# Minibinder design review: Activator of Hsp90 ATPase homologue 1/2-like protein

The target was the Activator of Hsp90 ATPase homologue 1/2-like C-terminal domain-containing protein from Paenibacillaceae.

Target sequence: MVTERITGQTAAAGFQIGVRKTLAATREQLWNWLLSRQGLGHWLGELDELPLESGLRYETEEGVTGEVRVVKLQEQLRLTWQPPGWLAPSTVQIRLLAAAEDKTTLSFHQEKLRDAAARERMKQRWEAAIAAAQAAVTEMNG

Starting binder: MFSEEEIARLASLSLEELRAEARARREAGERGPMSYLEAADELERLADEGRAGSPAFRRLFAELLLLAADNNGDEELLAEFYEDFRRYYRRYFQ

Predicted complex (target, then binder):
């Protein structure tokens, strides 16, 4: 059976989106920024500290809730992410992939988005988060 | 089920070949219900249990192939899936 689907649509898991960019930073620099309060505010939500253990839950000040699923230090985070008003959580994965000694690819992948409009909004959010990471790294490196 | 030779063959495919393979398998009805990240979670769980290389592990690895093709032309996701596919192959099969 052939089914026509639009970009990002999956057969089983709603919509998904991937956004990535290689930055002139080490994995440690990006990991520390992603988990700082400033960094968290750009991608996760307003939270002082994300628990770094599988199975723990979090709630941000604006009401985003979720559960931490995978933590691999300086390499990978996977967690559920549900802002207020969503009927079901999405899953967000962040990867830090060494591209060269001083370059790292920062990658966001999200599944279980309800529709194409949500996918487009999340694409913009992850692009903005990457831009913020780039600005922070540029400031660090002068 | 997927032999080690079939896994090595799949791991050698270019993105475009991988896509054609996934379409052929979908048209043949060889499609699982899992999402990409669900399949990745289960694959990693099996590896943590010492079951990397088992028939179930090989099946899930091949399932990731079909899920990569299921992105319907999202080039950023396709590139990410292709890199993951090769990384999983290097880590668990050679």
């Amino acid at each position: 059976m052939v089914t026509e689907r639009i970009t990002g649509q999956t057969a089983a898991a709603g919509f998904q989106i991937g956004v990535r960019k290689t930055l002139a930073a080490t994995r440690e620099q990006l990991w520390n920024w992603l988990l700082s309060r400033q960094g968290l505010g750009h991608w996760l939500g307003e939270l002082d500290e994300l628990p770094l253990e599988s199975g723990l839950r979090y709630e941000t000040e604006e009401g985003v809730t979720g559960e931490v699923r995978v933590v691999k230090l300086q390499e990978q985070l996977r967690l559920t992410w549900q802002p207020p008003g969503w009927l079901a959580p999405s899953t967000v994965q962040i990867r830090l992939l060494a591209a060269a000694e001083d370059k790292t690819t920062l990658s966001f992948h999200q599944e279980k988005l309800r529709d194409a409009a949500a996918r487009e909004r999340m694409k913009q959010r992850w692009e903005a988060a990457i831009a913020a990471a780039q600005a922070a790294v540029t400031e660090m490196n002068g | 089920m997927f032999s080690e030779e079939e896994i090595a063959r799949l791991a050698s495919l270019s993105l475009e070949e991988l896509r054609a393979e996934a379409r052929a398998r979908r048209e043949a009805g060889e499609r699982g219900p899992m999402s990409y990240l669900e399949a990745a979670d289960e694959l990693e769980r099996l590896a943590d249990e010492g079951r990397a290389g088992s028939p179930a592990f090989r099946r899930l690895f091949a399932e990731l192939l079909l899920l990569a093709a299921d992105n319907n032309g999202d080039e950023e996701l396709l590139a990410e899936f292709y890199e993951d596919f090769r990384r999983y192959y290097r880590r668990y099969f050679q």

All structures and effects described here came from computation, and none was measured in an experiment.

## Helix 3 and the binder's loops

The first candidate, Y36N + D41Q, ranked far lower than the starting design, which remained the baseline. In binder helix 3, Tyr36 had rested against the target's His109 and made a backbone hydrogen bond to Glu111, while Asp41 had formed a salt bridge with target Arg78. The changes removed an aromatic ring and a negative charge together. The complex could not be modelled reliably, so their effects could not be separated.

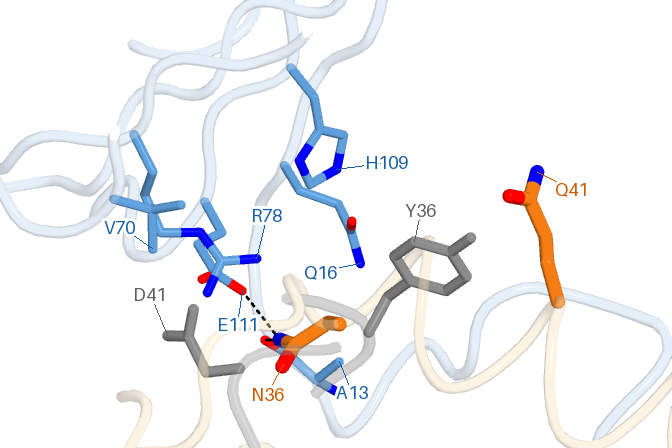
Y36N + D41Q near target His109, Glu111 and Arg78, with old side chains in gray, new ones in orange and target residues in blue. Throughout, dashed lines are the polar contacts of just the one model drawn; a bond that most other predictions lack is treated as absent in the text.

L37V + D70E was expected to hurt binding badly. Binder Leu37 had lain against the target's strands at Arg78, Thr91, Gln93, His109 and Glu111, and Asp70 in helix 4 had paired with target Arg5. No dependable pose emerged. Glutamate preserved the charge at 70, so the shorter, helix-disfavoring valine was the likelier culprit, though this was only an inference.

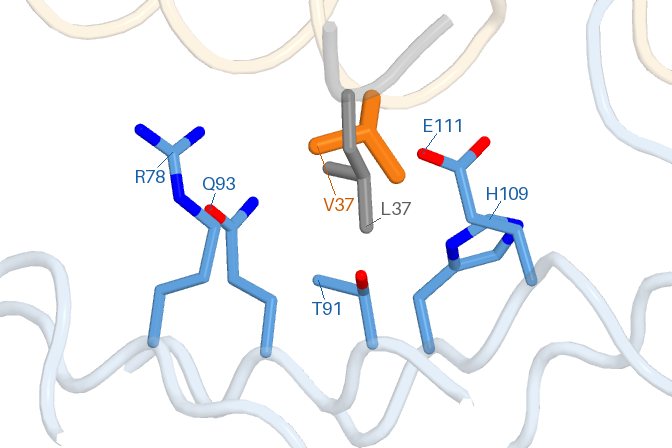
L37V among target Arg78, Thr91, Gln93, His109 and Glu111.

L37M + N72D ranked about level with the baseline and was not kept. Methionine, long and flexible, retained leucine's contacts and also reached target Gln110. Binder Asn72 had hydrogen-bonded to the target's loop backbone at Ile6 and Gln9, whereas aspartate, whose side chain cannot donate such bonds, only grazed target Arg119. The binder also adopted a different pose, which clouded the comparison.

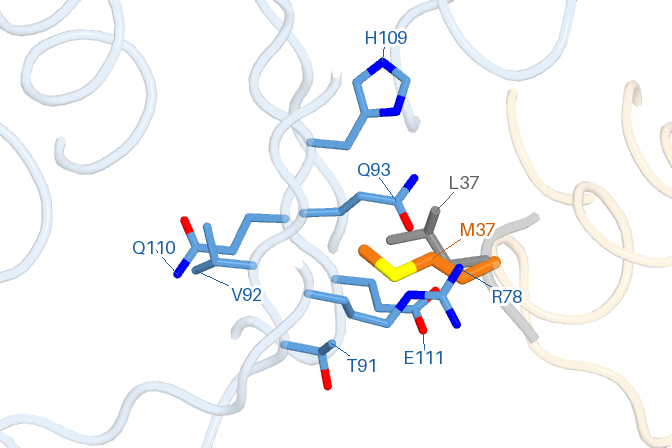
L37M with target Arg78, Thr91, Gln93 and His109 through Glu111.

A predicted loss followed S35K + F81H. Binder Ser35 had sat against target Ala13 and hydrogen-bonded to Glu111, and Phe81 in helix 5 had covered target Gln16 and His109. Lysine may have been too long for serine's place, or histidine too polar for phenylalanine's, but the modelled pose was too uncertain to tell.

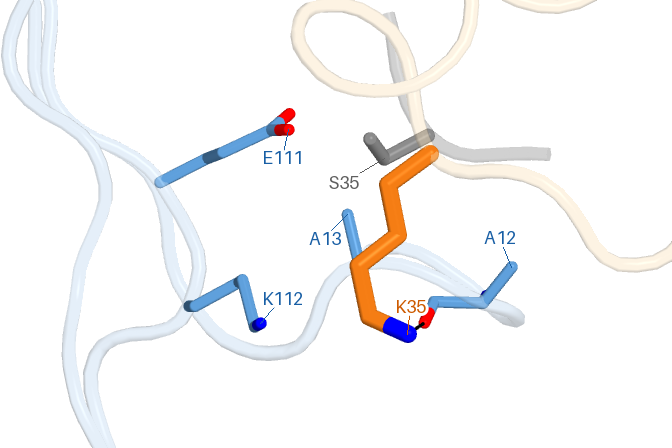
S35K beside target Ala12, Ala13, Glu111 and Lys112.

## Helix 5 along the target's strands

E30P + E80M was predicted to boost binding greatly and became the baseline. Binder Glu80 had hydrogen-bonded to target Ser107, while methionine lay across Gly18, Arg20 and His109. Glycine leaves room on a strand's surface, which a long nonpolar side chain plausibly filled. Nearby, binder Glu76 gained a salt bridge to target Arg20, Arg87 met target Leu97, and Tyr88 hydrogen-bonded to target Arg95. Binder position 30 had no consistent target contact before or after, but proline could have stiffened its loop, so methionine could not take sole credit.

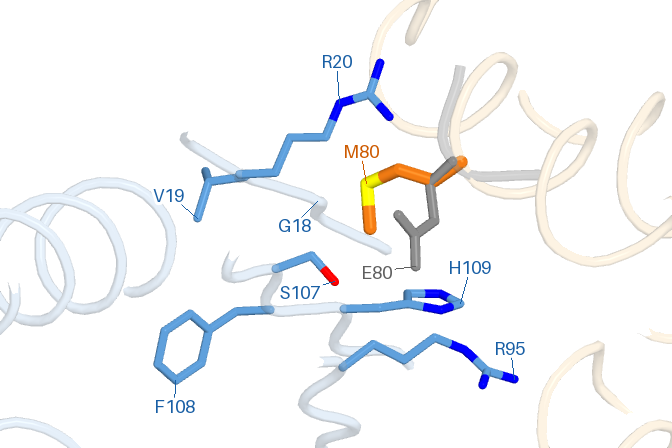
E80M with target Gly18, Val19, Arg20, Ser107 and His109.

L77P + D84E ranked worse than this new baseline. Binder Pro77 still met target Gln16 and Ile17, but traded leucine's contact with His109 for Gly18. Glu84 kept aspartate's salt bridge to target Arg95 and added a hydrogen bond to Gln93. Elsewhere, the links from binder Glu44 to target Arg78 and from Tyr88 to target Arg95 disappeared. Proline, which disrupts helical hydrogen bonding, was the more likely liability.

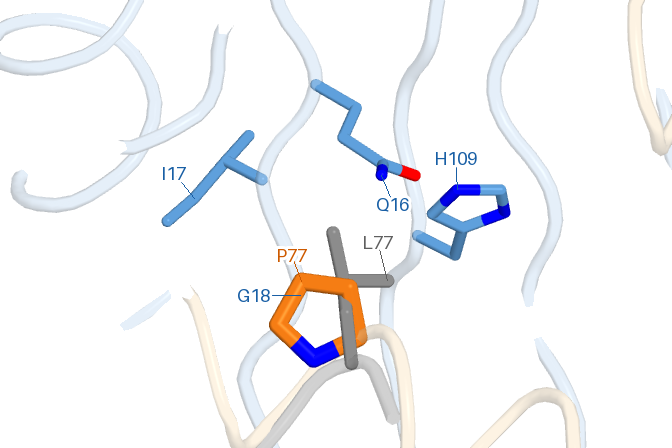
L77P next to target Gln16, Ile17, Gly18 and His109.

## The surfaces around target Arg78 and Arg5

For L37M + D41Y, the prediction was essentially unchanged, and the baseline stayed. Binder Met37 again reproduced leucine's contacts. Tyr41 gave up the salt bridge to target Arg78 but lay against that residue and Val70, perhaps compensating with its broad ring. Other salt bridges were reshuffled, with those to target Lys112 and Arg20 from binder Glu38 and Glu76 lost and new ones formed to target Lys72 and Lys123. A negative charge at binder position 41 therefore appeared dispensable.

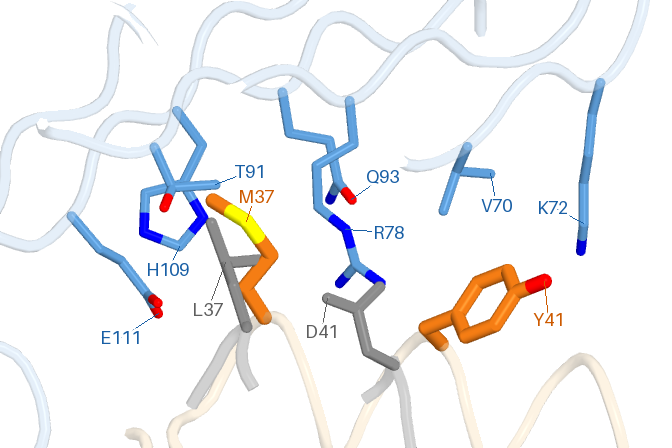
L37M + D41Y with target Val70, Arg78, Thr91, Gln93 and His109.

R26T + D70L + R91E was predicted to diminish binding. Thr26 removed a binder positive charge from near target Arg5, and Glu91 turned a repulsion with target Lys72 into a salt bridge, though it sacrificed arginine's pairing with target Glu75. Leu70 lost aspartate's salt bridge to target Arg5 and its hydrogen bond to the Ala11 backbone. Those polar losses may have outweighed the relief from repulsion.

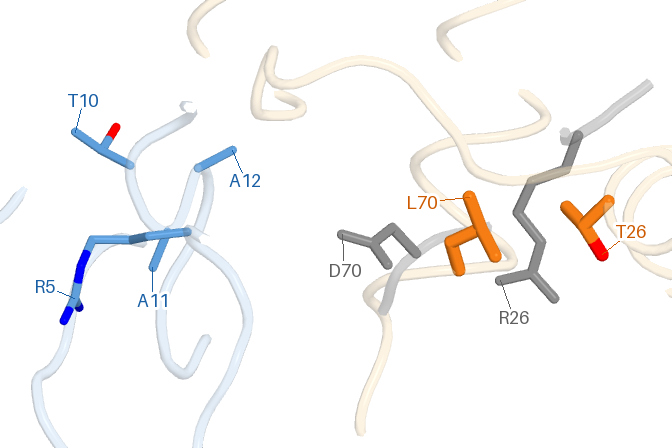
D70L and R26T near target Arg5, Thr10, Ala11 and Ala12.

R26T + D41P also ranked lower. Binder Pro41 still touched target Arg78 but could not pair with its charge, and Leu37 lost contact with the same arginine. Since tyrosine had been tolerated at 41, distortion of helix 3 seemed a better explanation than charge loss alone. Thr26 again made no lasting target contact, and its presence in both losing candidates left it under suspicion too.

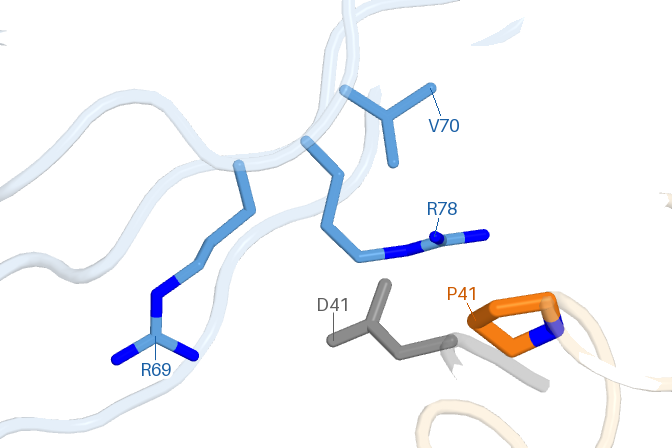
D41P beside target Arg69, Val70 and Arg78.

## Charged partners and the site around binder position 37

A79N + E83Q was expected to hurt. Binder position 79 only brushed target Arg20 with either side chain. Glu83 had formed a salt bridge with that arginine, whereas the similarly sized but neutral glutamine held no stable contact. This suggested that the charge mattered, although asparagine at 79 could also have weakened helix 5.

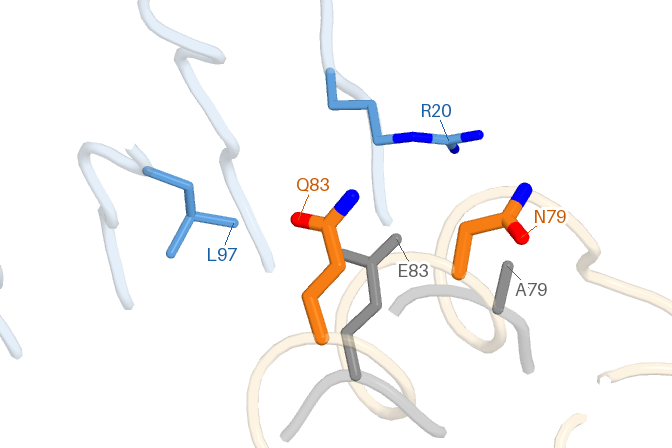
E83Q and A79N near target Arg20 and Leu97.

Y36L + E44D + N72D brought a predicted loss. Binder Leu36 made firmer contact with target His109 and Glu111 than tyrosine had in this baseline, and Asp44 bridged to target Lys72 as well as Arg78. However, Asp72 lost asparagine's contact with target Arg5, and binder Leu37 slipped off target Arg78. Because N72D had earlier appeared in a neutral candidate, these contacts gave no clear culprit.

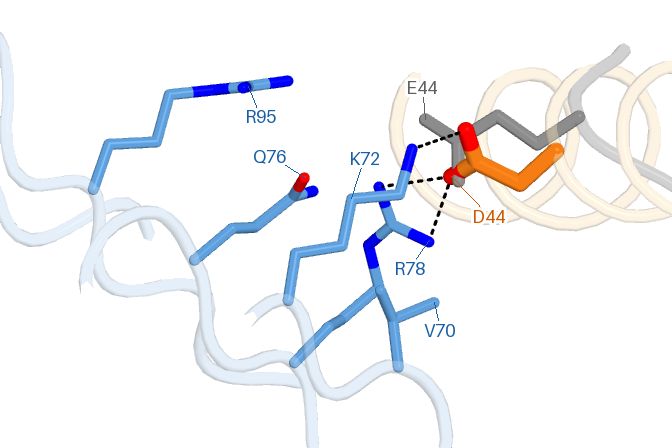
E44D with target Val70, Lys72 and Arg78.

The candidate L37N + R87N ranked worse. Binder Asn37 hydrogen-bonded to target Arg78 and His109 but no longer lay against Gln93 and His109 as leucine had. Asn87 removed a repulsion with target Arg95, yet was too short to maintain arginine's close contact with Arg95 and Leu97. At both positions, lost surface coverage probably cost more than the polar improvements returned.

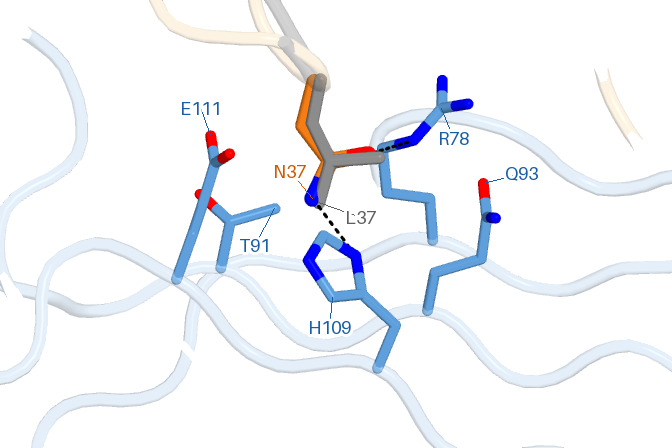
L37N among target Arg78, Thr91, Gln93, His109 and Glu111.

L37S + E83R was predicted to diminish binding sharply. Binder Ser37 hydrogen-bonded to target Glu111 but lost all of leucine's nonpolar contact, and binder Glu44 lost its bridge to target Arg78. Arg83 replaced an attraction to target Arg20 with a repulsion. Either change could have accounted for much of the drop.

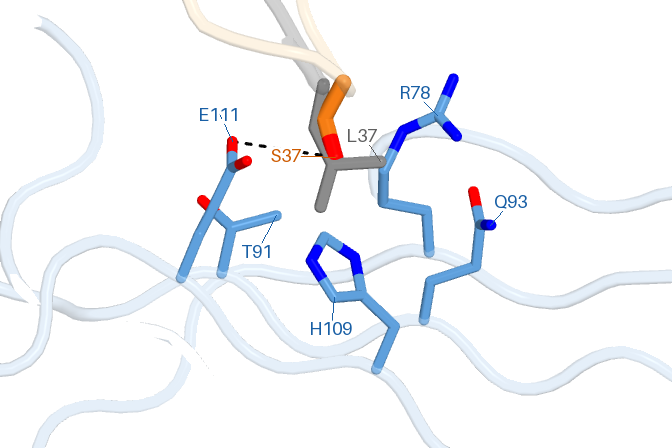
L37S with target Arg78, Thr91, Gln93, His109 and Glu111.

L37F + R87E gave a predicted gain, and both changes entered the baseline. Binder Phe37 met the same target residues as leucine, with a larger, flatter surface that plausibly covered them better. Glu87, unlike asparagine, stayed against target Arg95 and Leu97. It also ended the repulsion with Arg95, although it lay near the like-charged target Glu75. Binder Ser35, Glu44 and Glu83 gained contact with target Ala12, Val70 and Leu97, respectively, while Glu44 lost its bridge to target Arg78. Neither change was tested alone.

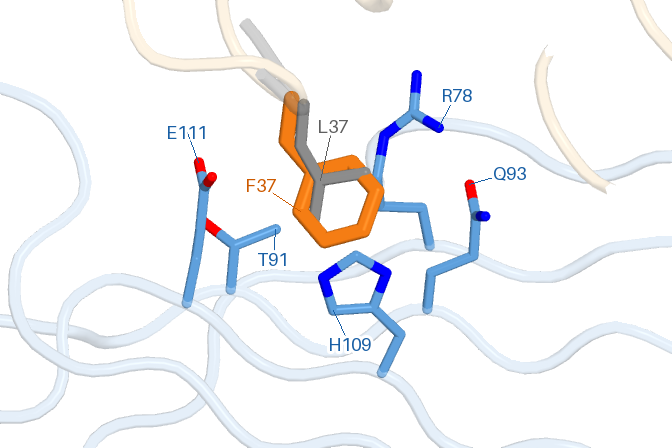
L37F against target Arg78, Thr91, Gln93, His109 and Glu111.

## The edges of the interface

E21L + E27R ranked higher and was carried forward. Neither binder position, 21 in helix 2 or 27 in the following loop, had regular contact with the target before or after. The only interface difference was the loss of binder Phe37's backbone hydrogen bond to target Glu111, so the contacts did not explain the gain.

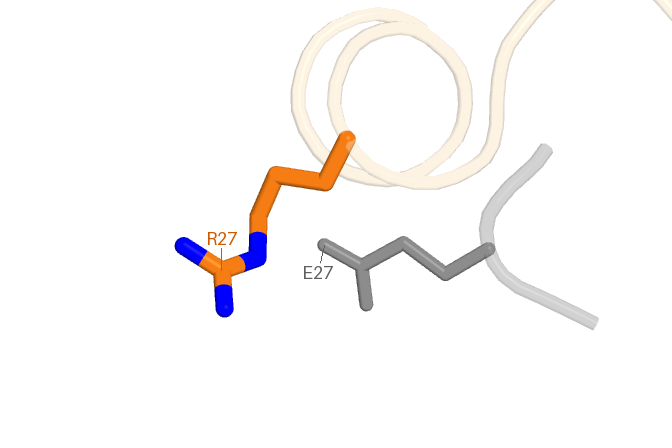
E27R, with the old binder laid onto the new pose and no target residue close enough to be drawn.

R27N + A28R + E44D was expected to help and became the next baseline. Binder Asn27 and Arg28 came into marginal contact with target Arg5. The shorter Asp44 stayed against target Val70 and switched its salt bridge from Lys72 to Arg78. New hydrogen bonds joined binder Asn71 to target Gln16, and the backbone of Asn72 to that of target Gly8. E44D had earlier been part of a losing candidate, so any benefit from it may have depended on the surrounding sequence.

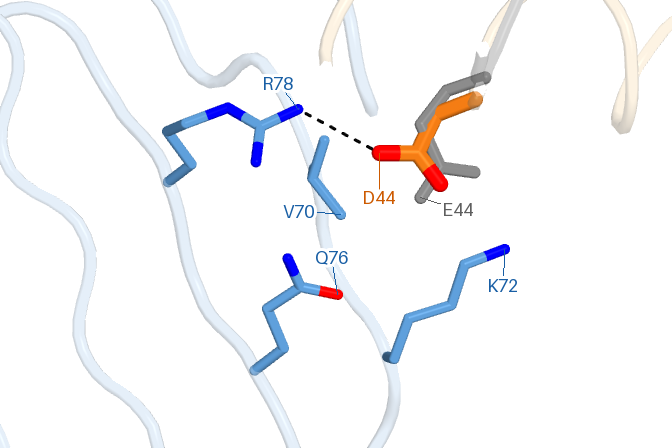
E44D with target Val70, Lys72, Gln76 and Arg78.

A large predicted loss came with E83R + Y88R, which was not kept. Binder Arg83 again faced target Arg20 with a like charge, and lost glutamate's contact with Leu97. Arg88 gave up tyrosine's hydrogen bonds to target Gln76 and Arg78 and sat near Arg95. The pose shifted and helix 3 lost contacts with target Arg69 and Lys112, consistent with repulsion from an arginine-rich surface.

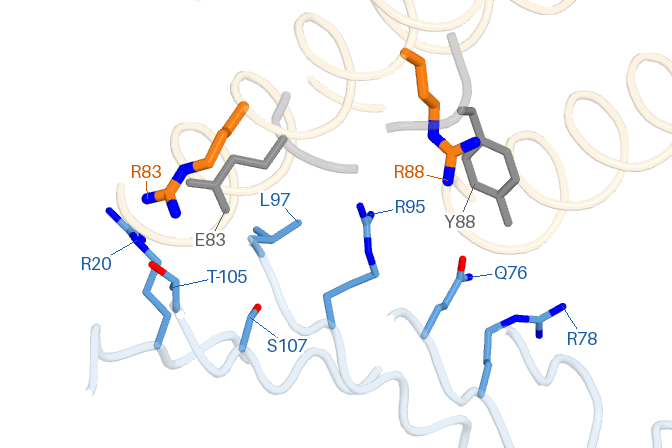
E83R + Y88R near target Arg20, Gln76, Arg78, Arg95 and Leu97.

## The resulting design and what the predictions favored

The best design carried E21L + E27N + A28R + E30P + L37F + E44D + E80M + R87E relative to the start. It ranked far higher than the starting binder, and its interface was predicted with confidence.

Final binder: MFSEEEIARLASLSLEELRALARARRNRGPRGPMSYFEAADELDRLADEGRAGSPAFRRLFAELLLLAADNNGDEELLAMFYEDFREYYRRYFQ

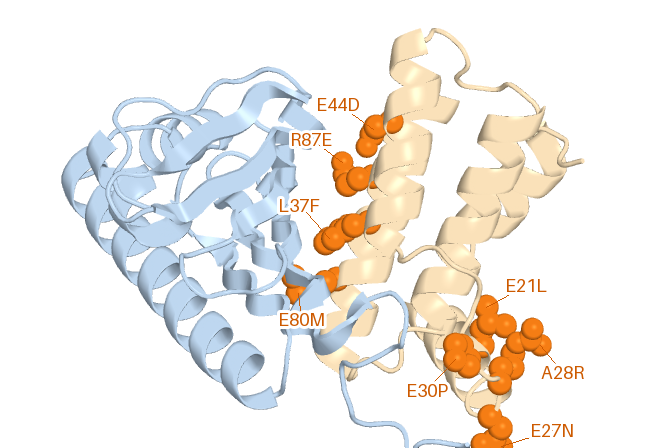
The whole final complex, with the target in pale blue, the binder in pale orange and side chains that differ from the start as orange spheres.

The predictions favored large nonpolar side chains at two binder positions: phenylalanine at 37, over target Arg78, Thr91, Gln93, His109 and Glu111, and methionine at 80, over target Gly18 through Arg20 and His109. Leucine and methionine also served at 37. Binder Leu77 and Phe81 completed the cover around target His109.

Around these, the predictions favored acidic binder residues facing the target's positive charges: Glu76 and Glu83 at Arg20, Asp84 and Glu87 near Arg95, Asp44 at Arg78, and Glu38 at Lys112. Position 41 accepted aspartate or tyrosine. Binder Ser35, Asn71, Asn72 and Tyr88 supplied hydrogen bonds at the edges.

The predictions argued against small or polar side chains at binder position 37, loss of the acid at 83, arginine at 83 or 88, and proline at 41 or 77. Because every candidate combined changes, the best-supported preferences were the recurring ones: nonpolar bulk at 37 and a negative charge at 83.